The target was a CinA C-terminal domain-containing protein from Gammaproteobacteria: MDYKLAKFTGALGKLLLEKKYQLAVAESCTGGWLSKVITDVRGSSEWFNYGFVVYSDQAKHKLLGVSPELIATYGAVSAETVIAMAQGAVAKSGSDLAIAISGIAGPDGGTPDNPLGTVWFGWAFPDGSTKAKRKLFPGHRSVVRYHAVRIALIITTNMLQKYQ

The starting design was a 63-residue minibinder: SPVARKEARLAKKGLKIAREAGVTDPDDIQDLQDLMEILGEDGLNDKEIVKRFLKIMKIILAV

The site was mostly helical, with a hydrophobic patch (target F8, A11, L15, I151, I154 and I155) bordered by positive charges, including K4, K7, K135, R150 and K162. The binder met it with the acidic and aliphatic side chains of helix 2, while helix 3 lay against the target's N-terminal helix, N158 and Q161.

All structures and binding outcomes here were computed predictions, and none was measured in an experiment. Each variant was made from, and compared with, the incumbent, meaning the best design up to that point.

## Variant 1: V63Q

V63Q, at the binder's C-terminus, was predicted to boost binding. Valine had touched only target G10, whereas glutamine reached A11 as well. Such small residues leave room along a helix, and the longer side chain probably covered that surface better. This variant became the incumbent.

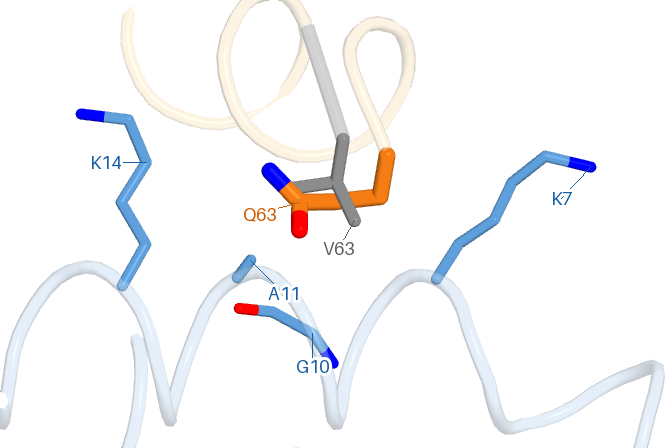
V63Q is shown beside target K7, G10, A11 and K14, with the old side chain in gray, the new in orange and target residues in blue. Throughout, dashed lines are the polar contacts of just the one model drawn; some don't hold up in repeat predictions, and the text doesn't count them.

## Variant 2: I60V

I60V, in helix 3, was expected to enhance affinity and was kept. Valine retained isoleucine's contacts with target K7 and F8. Elsewhere, binder L32 now met F8, and binder R52 formed hydrogen bonds to the side chain and backbone of target N158. Trimming one carbon may have let the helices settle closer to the target.

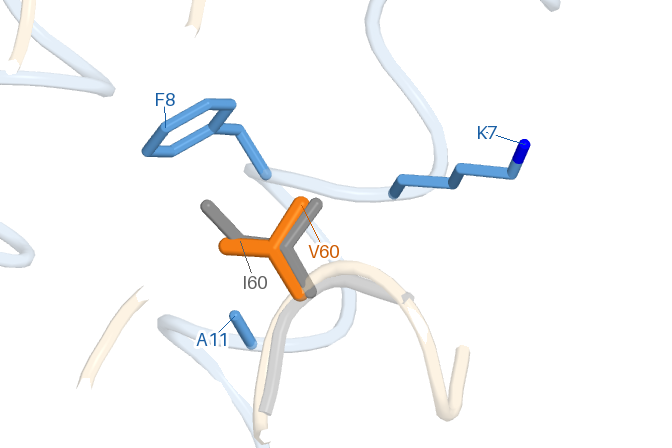
I60V is shown with target K7, F8 and A11.

## Variant 3: D31W and D34Q

With D31W and D34Q in helix 2, the design was expected to be a much weaker binder. Both aspartates had formed salt bridges with target R150. W31 still lay against target F8 and I154, and Q34 against I151, but the bridges gave way to hydrogen bonds from binder Q34 and Q30. Binder L32 and L35 also lost F8. Lost charge pairing or crowding by tryptophan could have been responsible, and neither replacement was kept.

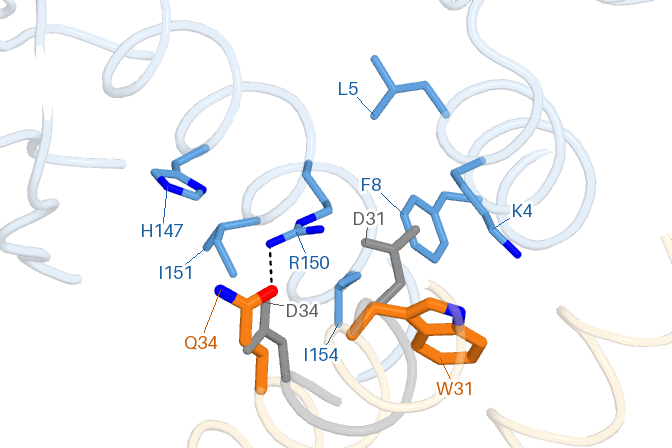
D31W and D34Q appear with target K4, L5, F8, H147, R150, I151 and I154.

## Variant 4: P2E and L15K

P2E and L15K, in binder helix 1, were predicted to diminish binding sharply and were dropped. Neither position had a lasting target contact before or after. Even so, salt bridges to target K4 and K7 were rearranged or lost, and binder D31 left target F8. An indirect effect on the binder's fold was plausible, but direct contacts did not explain the result.

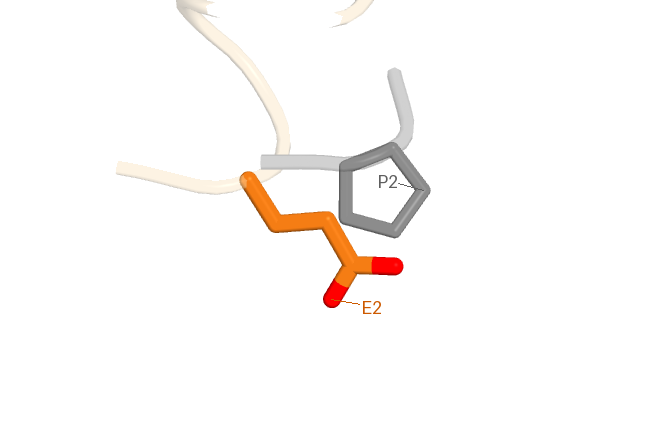
P2E is shown with the old binder laid onto the new pose and no target residue near enough to draw.

## Variant 5: D28L and E48Q

Together, D28L in helix 2 and E48Q in helix 3 were predicted to boost binding. Position 28 traded a salt bridge with target K7 for nonpolar contact with K7 and F8, while position 48 stayed off the interface. Leucine suits an aromatic ring and the hydrocarbon stem of a lysine, making it the likelier contributor, though it was not tested alone. Both replacements were carried forward.

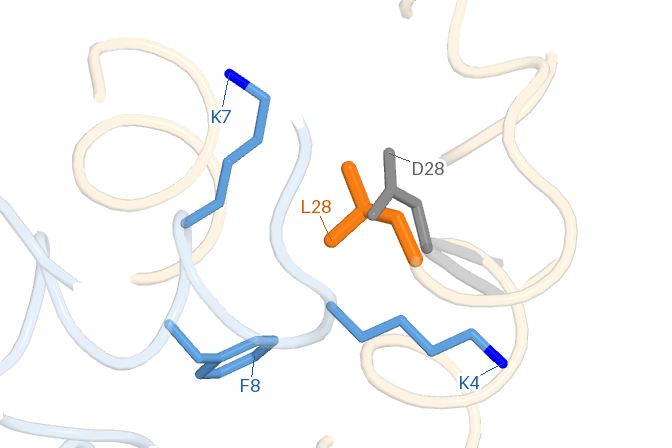
D28L is shown beside target K4, K7 and F8.

## Variant 6: M36I

M36I, in helix 2, was expected to reduce affinity greatly. Neither side chain made steady contact with the target, yet binder D42 lost its hydrogen bond to target N158. A stiff, beta-branched isoleucine may have fitted the binder's own structure less well than flexible methionine. The incumbent kept M36.

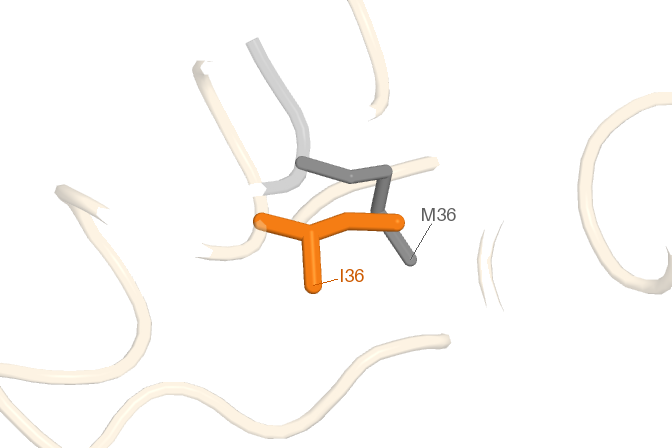
M36I is shown with the old binder overlaid on the new pose and no target residue within drawing range.

## Variant 7: L61Y

The variant carrying L61Y in helix 3 was expected to be a weaker binder. Leucine had only grazed target K7, and Y61 formed a backbone hydrogen bond with it. That gain did not explain the decline, although the larger ring found no target surface to rest on. Leucine stayed.

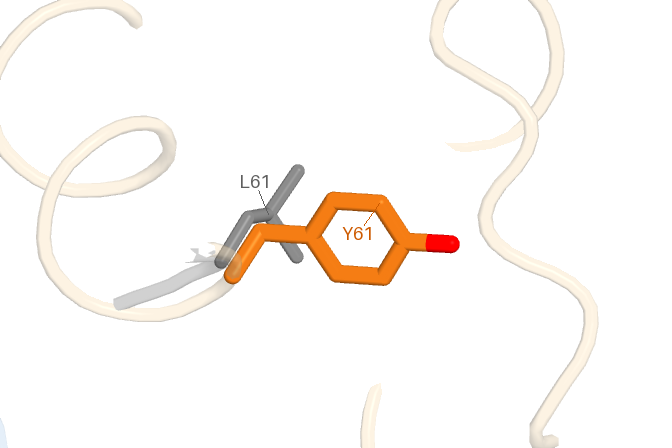
L61Y is shown with no target residue close enough to draw.

## Variant 8: I56F

I56F, in helix 3, was predicted to diminish binding substantially and was discarded. Phenylalanine kept the contacts with target N158 and Q161 and added F8 and T157. However, binder R52 lost its hydrogen bonds to N158 and Q161. The ring probably displaced the arginine, so its extra surface came at a neighbor's expense.

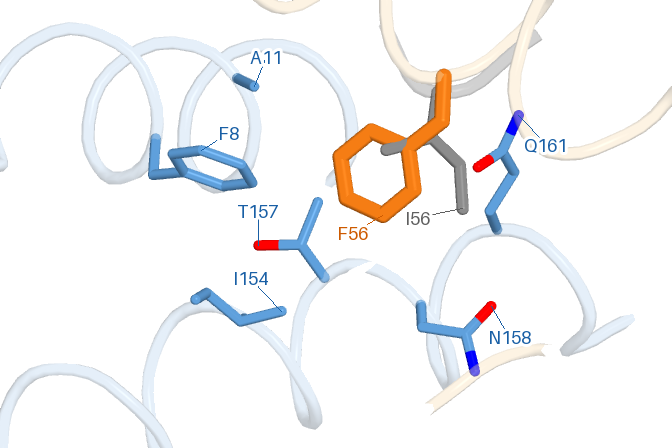
I56F appears among target F8, A11, I154, T157, N158 and Q161.

## Variant 9: D27A

D27A, early in helix 2, was predicted to leave binding about the same. Alanine still touched target K4 but could not keep the salt bridge. That pairing apparently added little, as is common where water competes for charged groups. The incumbent stood.

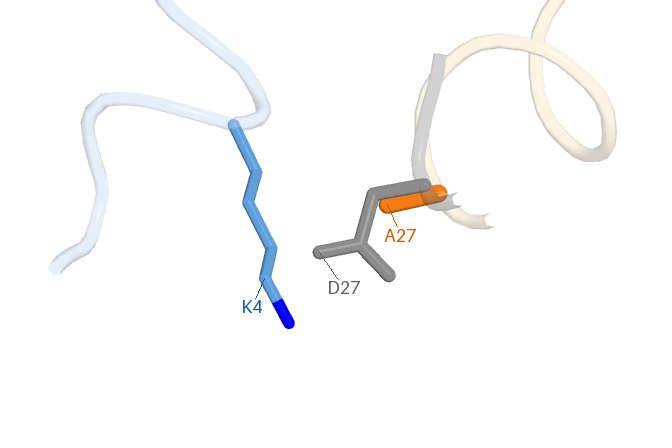
D27A is shown next to target K4.

## Variant 10: D27H and D31N

Combining D27H and D31N in helix 2 left the expected affinity essentially unchanged. H27 lost the salt bridge to target K4 but still touched it, and both contacted and hydrogen-bonded to target Y3. N31 stayed against target F8 and I154, exchanged the R150 salt bridge for a hydrogen bond, and bonded to the K4 backbone. The new interactions may have offset the lost charges. Neither replacement was adopted.

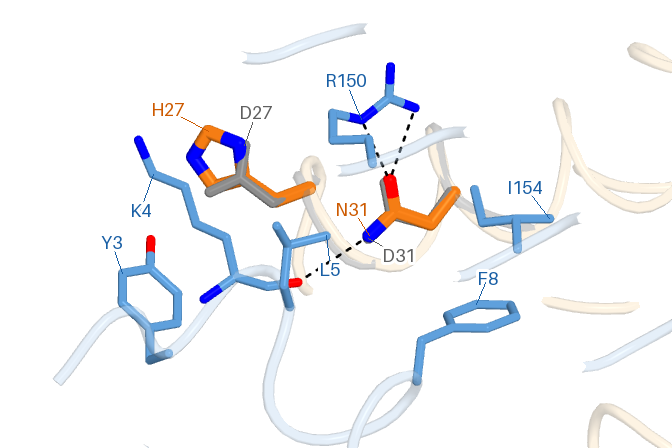
D31N and D27H are shown with target Y3, K4, L5, F8, R150 and I154.

## Variant 11: L39D and R52H

L39D in helix 2 and R52H in helix 3 were expected to reduce affinity severely, so the incumbent remained. Where leucine had just brushed target N158, aspartate hydrogen-bonded to it and paired with target K162. Histidine still met K162 but lacked arginine's hydrogen bonds to N158 and Q161. Farther away, binder D27 and L28 lost target K4 and K7, respectively. Either the shorter reach at 52 or a charge in place of hydrophobic L39 might have shifted the binder.

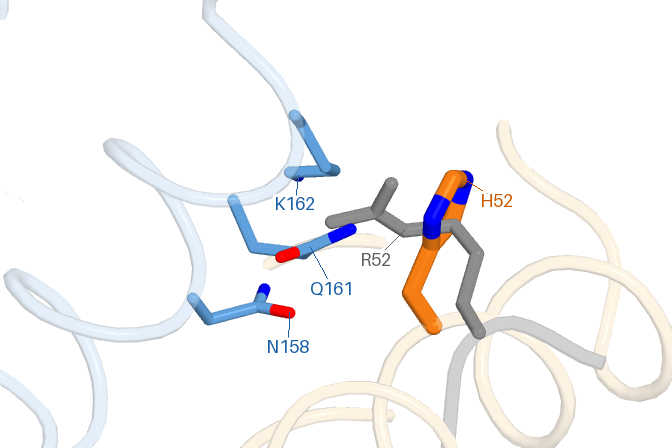
R52H is shown with target N158, Q161 and K162.

## Variant 12: D27W and V60Q

The design with D27W in helix 2 and V60Q in helix 3 was expected to be a far weaker binder and was set aside. D27 had paired with target K4, and V60 had nestled against target K7, F8 and A11. The new complex could not be placed reliably, leaving its contacts unknown. Since position 27 had tolerated other residues, polar glutamine at a hydrophobic spot was a reasonable suspect, but tryptophan's bulk could not be excluded.

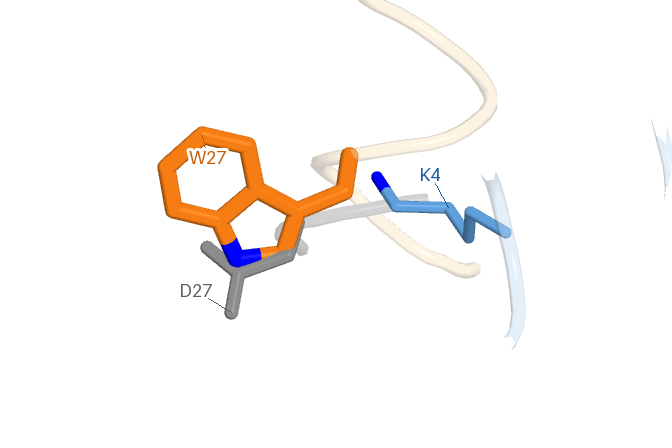
D27W is shown near target K4, with the old binder laid onto the new pose.

## Variant 13: L15K and L32F

Binder replacements L15K in helix 1 and L32F in helix 2 were predicted to diminish binding greatly, and neither was kept. Position 15 again had no steady target contact, and F32 lost leucine's contact with target F8. Binder L35 also left F8 and binder L28 left target K7, while binder E37 gained a salt bridge with target K135. Both variants containing L15K fared badly, suggesting that this leucine supported the fold, but it was never replaced alone.

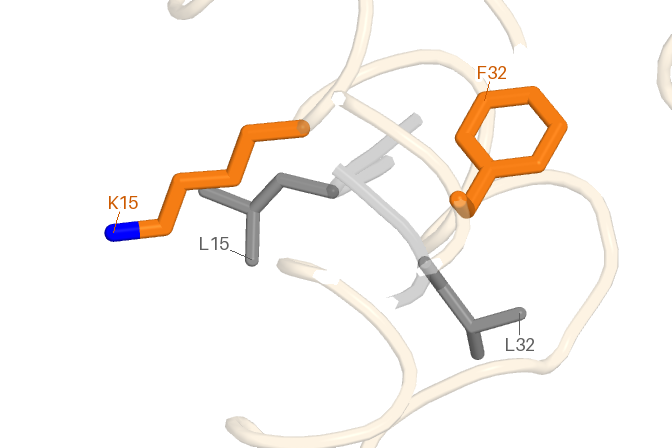
L32F and L15K are shown with the old binder overlaid on the new pose and no target residue near enough to draw.

## Variant 14: E37V and L39I

With E37V and L39I in helix 2, the design was expected to be a stronger binder, and it became the incumbent. Position 37 had no lasting target contact either way, and isoleucine skimmed target N158 much as leucine had. Binder R52 lost its hydrogen bonds to target Q161 and the N158 backbone, resting instead against Q161 and near the like charge of target K162. These contacts did not account for the gain, which may have arisen within the binder.

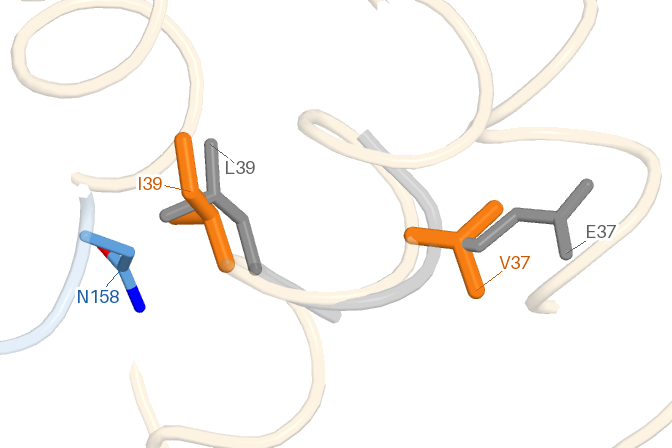
L39I and E37V are shown with target N158.

## Variant 15: I56L

I56L, in helix 3, was predicted to make little difference to binding. Leucine preserved the contacts with target N158 and Q161, although binder I59 lost touch with target L15. Read alongside I56F, this suggested that the position accepted a change in branching more readily than added bulk. The incumbent retained isoleucine.

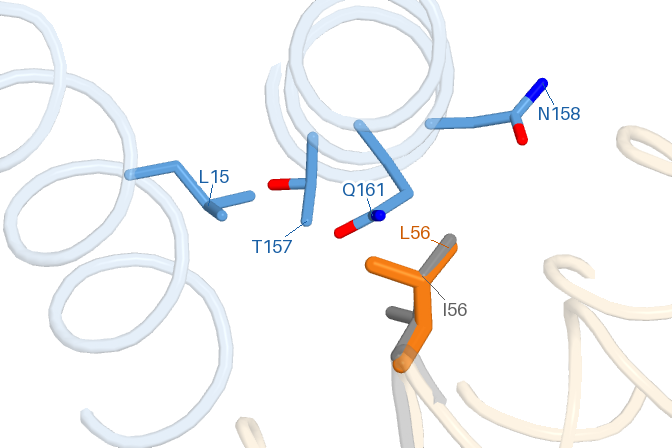
I56L appears with target L15, T157, N158 and Q161.

## Variant 16: I38N and I59W

I38N in helix 2 and I59W in helix 3 were expected to reduce affinity and were not kept. I38 had lain against target I154, I155 and N158; asparagine kept I155 and hydrogen-bonded to N158 but lost I154. W59 retained contact with target A11, K14 and L15 and added a hydrogen bond to the A11 backbone, while binder R52 slipped off target Q161. Lost hydrophobic cover at 38 or excess bulk at 59 may have outweighed the new bonds.

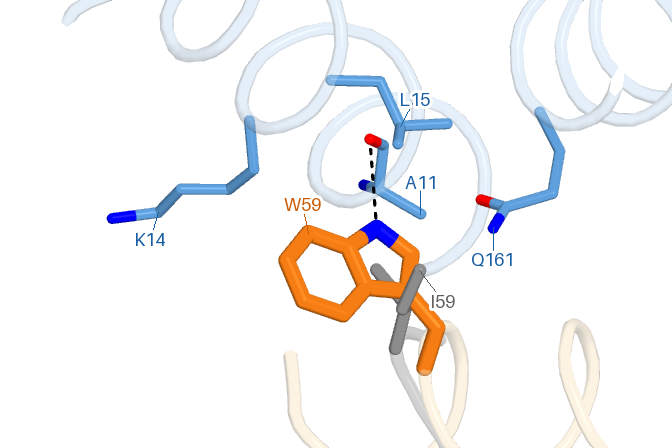
I59W is shown with target A11, K14, L15 and Q161.

## The final design

Variant 14 was the overall best, carrying D28L, E37V, L39I, E48Q, I60V and V63Q. It had a confidently modelled interface and was expected to be a far stronger binder than the start.

Its sequence was: SPVARKEARLAKKGLKIAREAGVTDPDLIQDLQDLMVIIGEDGLNDKQIVKRFLKIMKIVLAQ

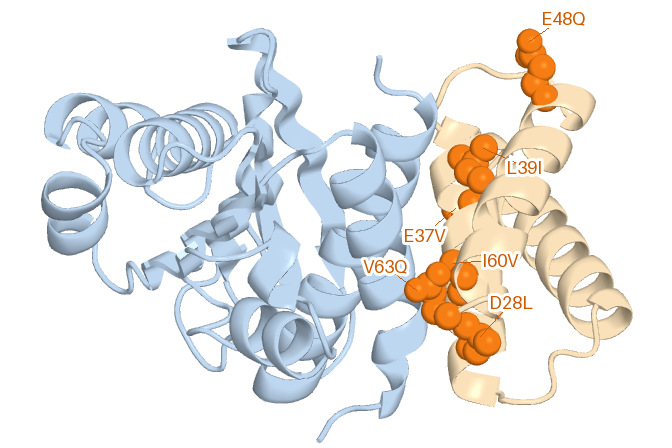
The whole final complex is shown with the target in pale blue, the binder in pale orange and side chains that differ from the start as orange spheres.

## What this target wanted

The predictions favored medium-sized aliphatic side chains over the hydrophobic patch. Binder L28, L32, L35 and V60 surrounded target F8, binder L35 and I38 covered target I154, and binder I59 lay on target A11, K14 and L15. On the binder, valine was preferred to isoleucine at 60 and glutamine to valine at 63, while either isoleucine or leucine served at 56.

Around that patch, the favored design met the target's positive charges with acids: binder D31 and D34 at R150, E41 at K133 and K135, and D42 at K162. Binder R52 supplied a long hydrogen-bond donor for target N158. Not every salt bridge was needed, since binder position 27 tolerated alanine, and 28 and 31 each lost their charge without penalty in paired replacements.

The predictions argued against phenylalanine at binder position 56, tyrosine at 61 and isoleucine at 36. With less certainty, because the replacements came in pairs, they also disfavored large rings at 31 or 32, removing both acids facing target R150, and polar residues at binder positions 15, 38, 39 or 60, whether or not those positions touched the target.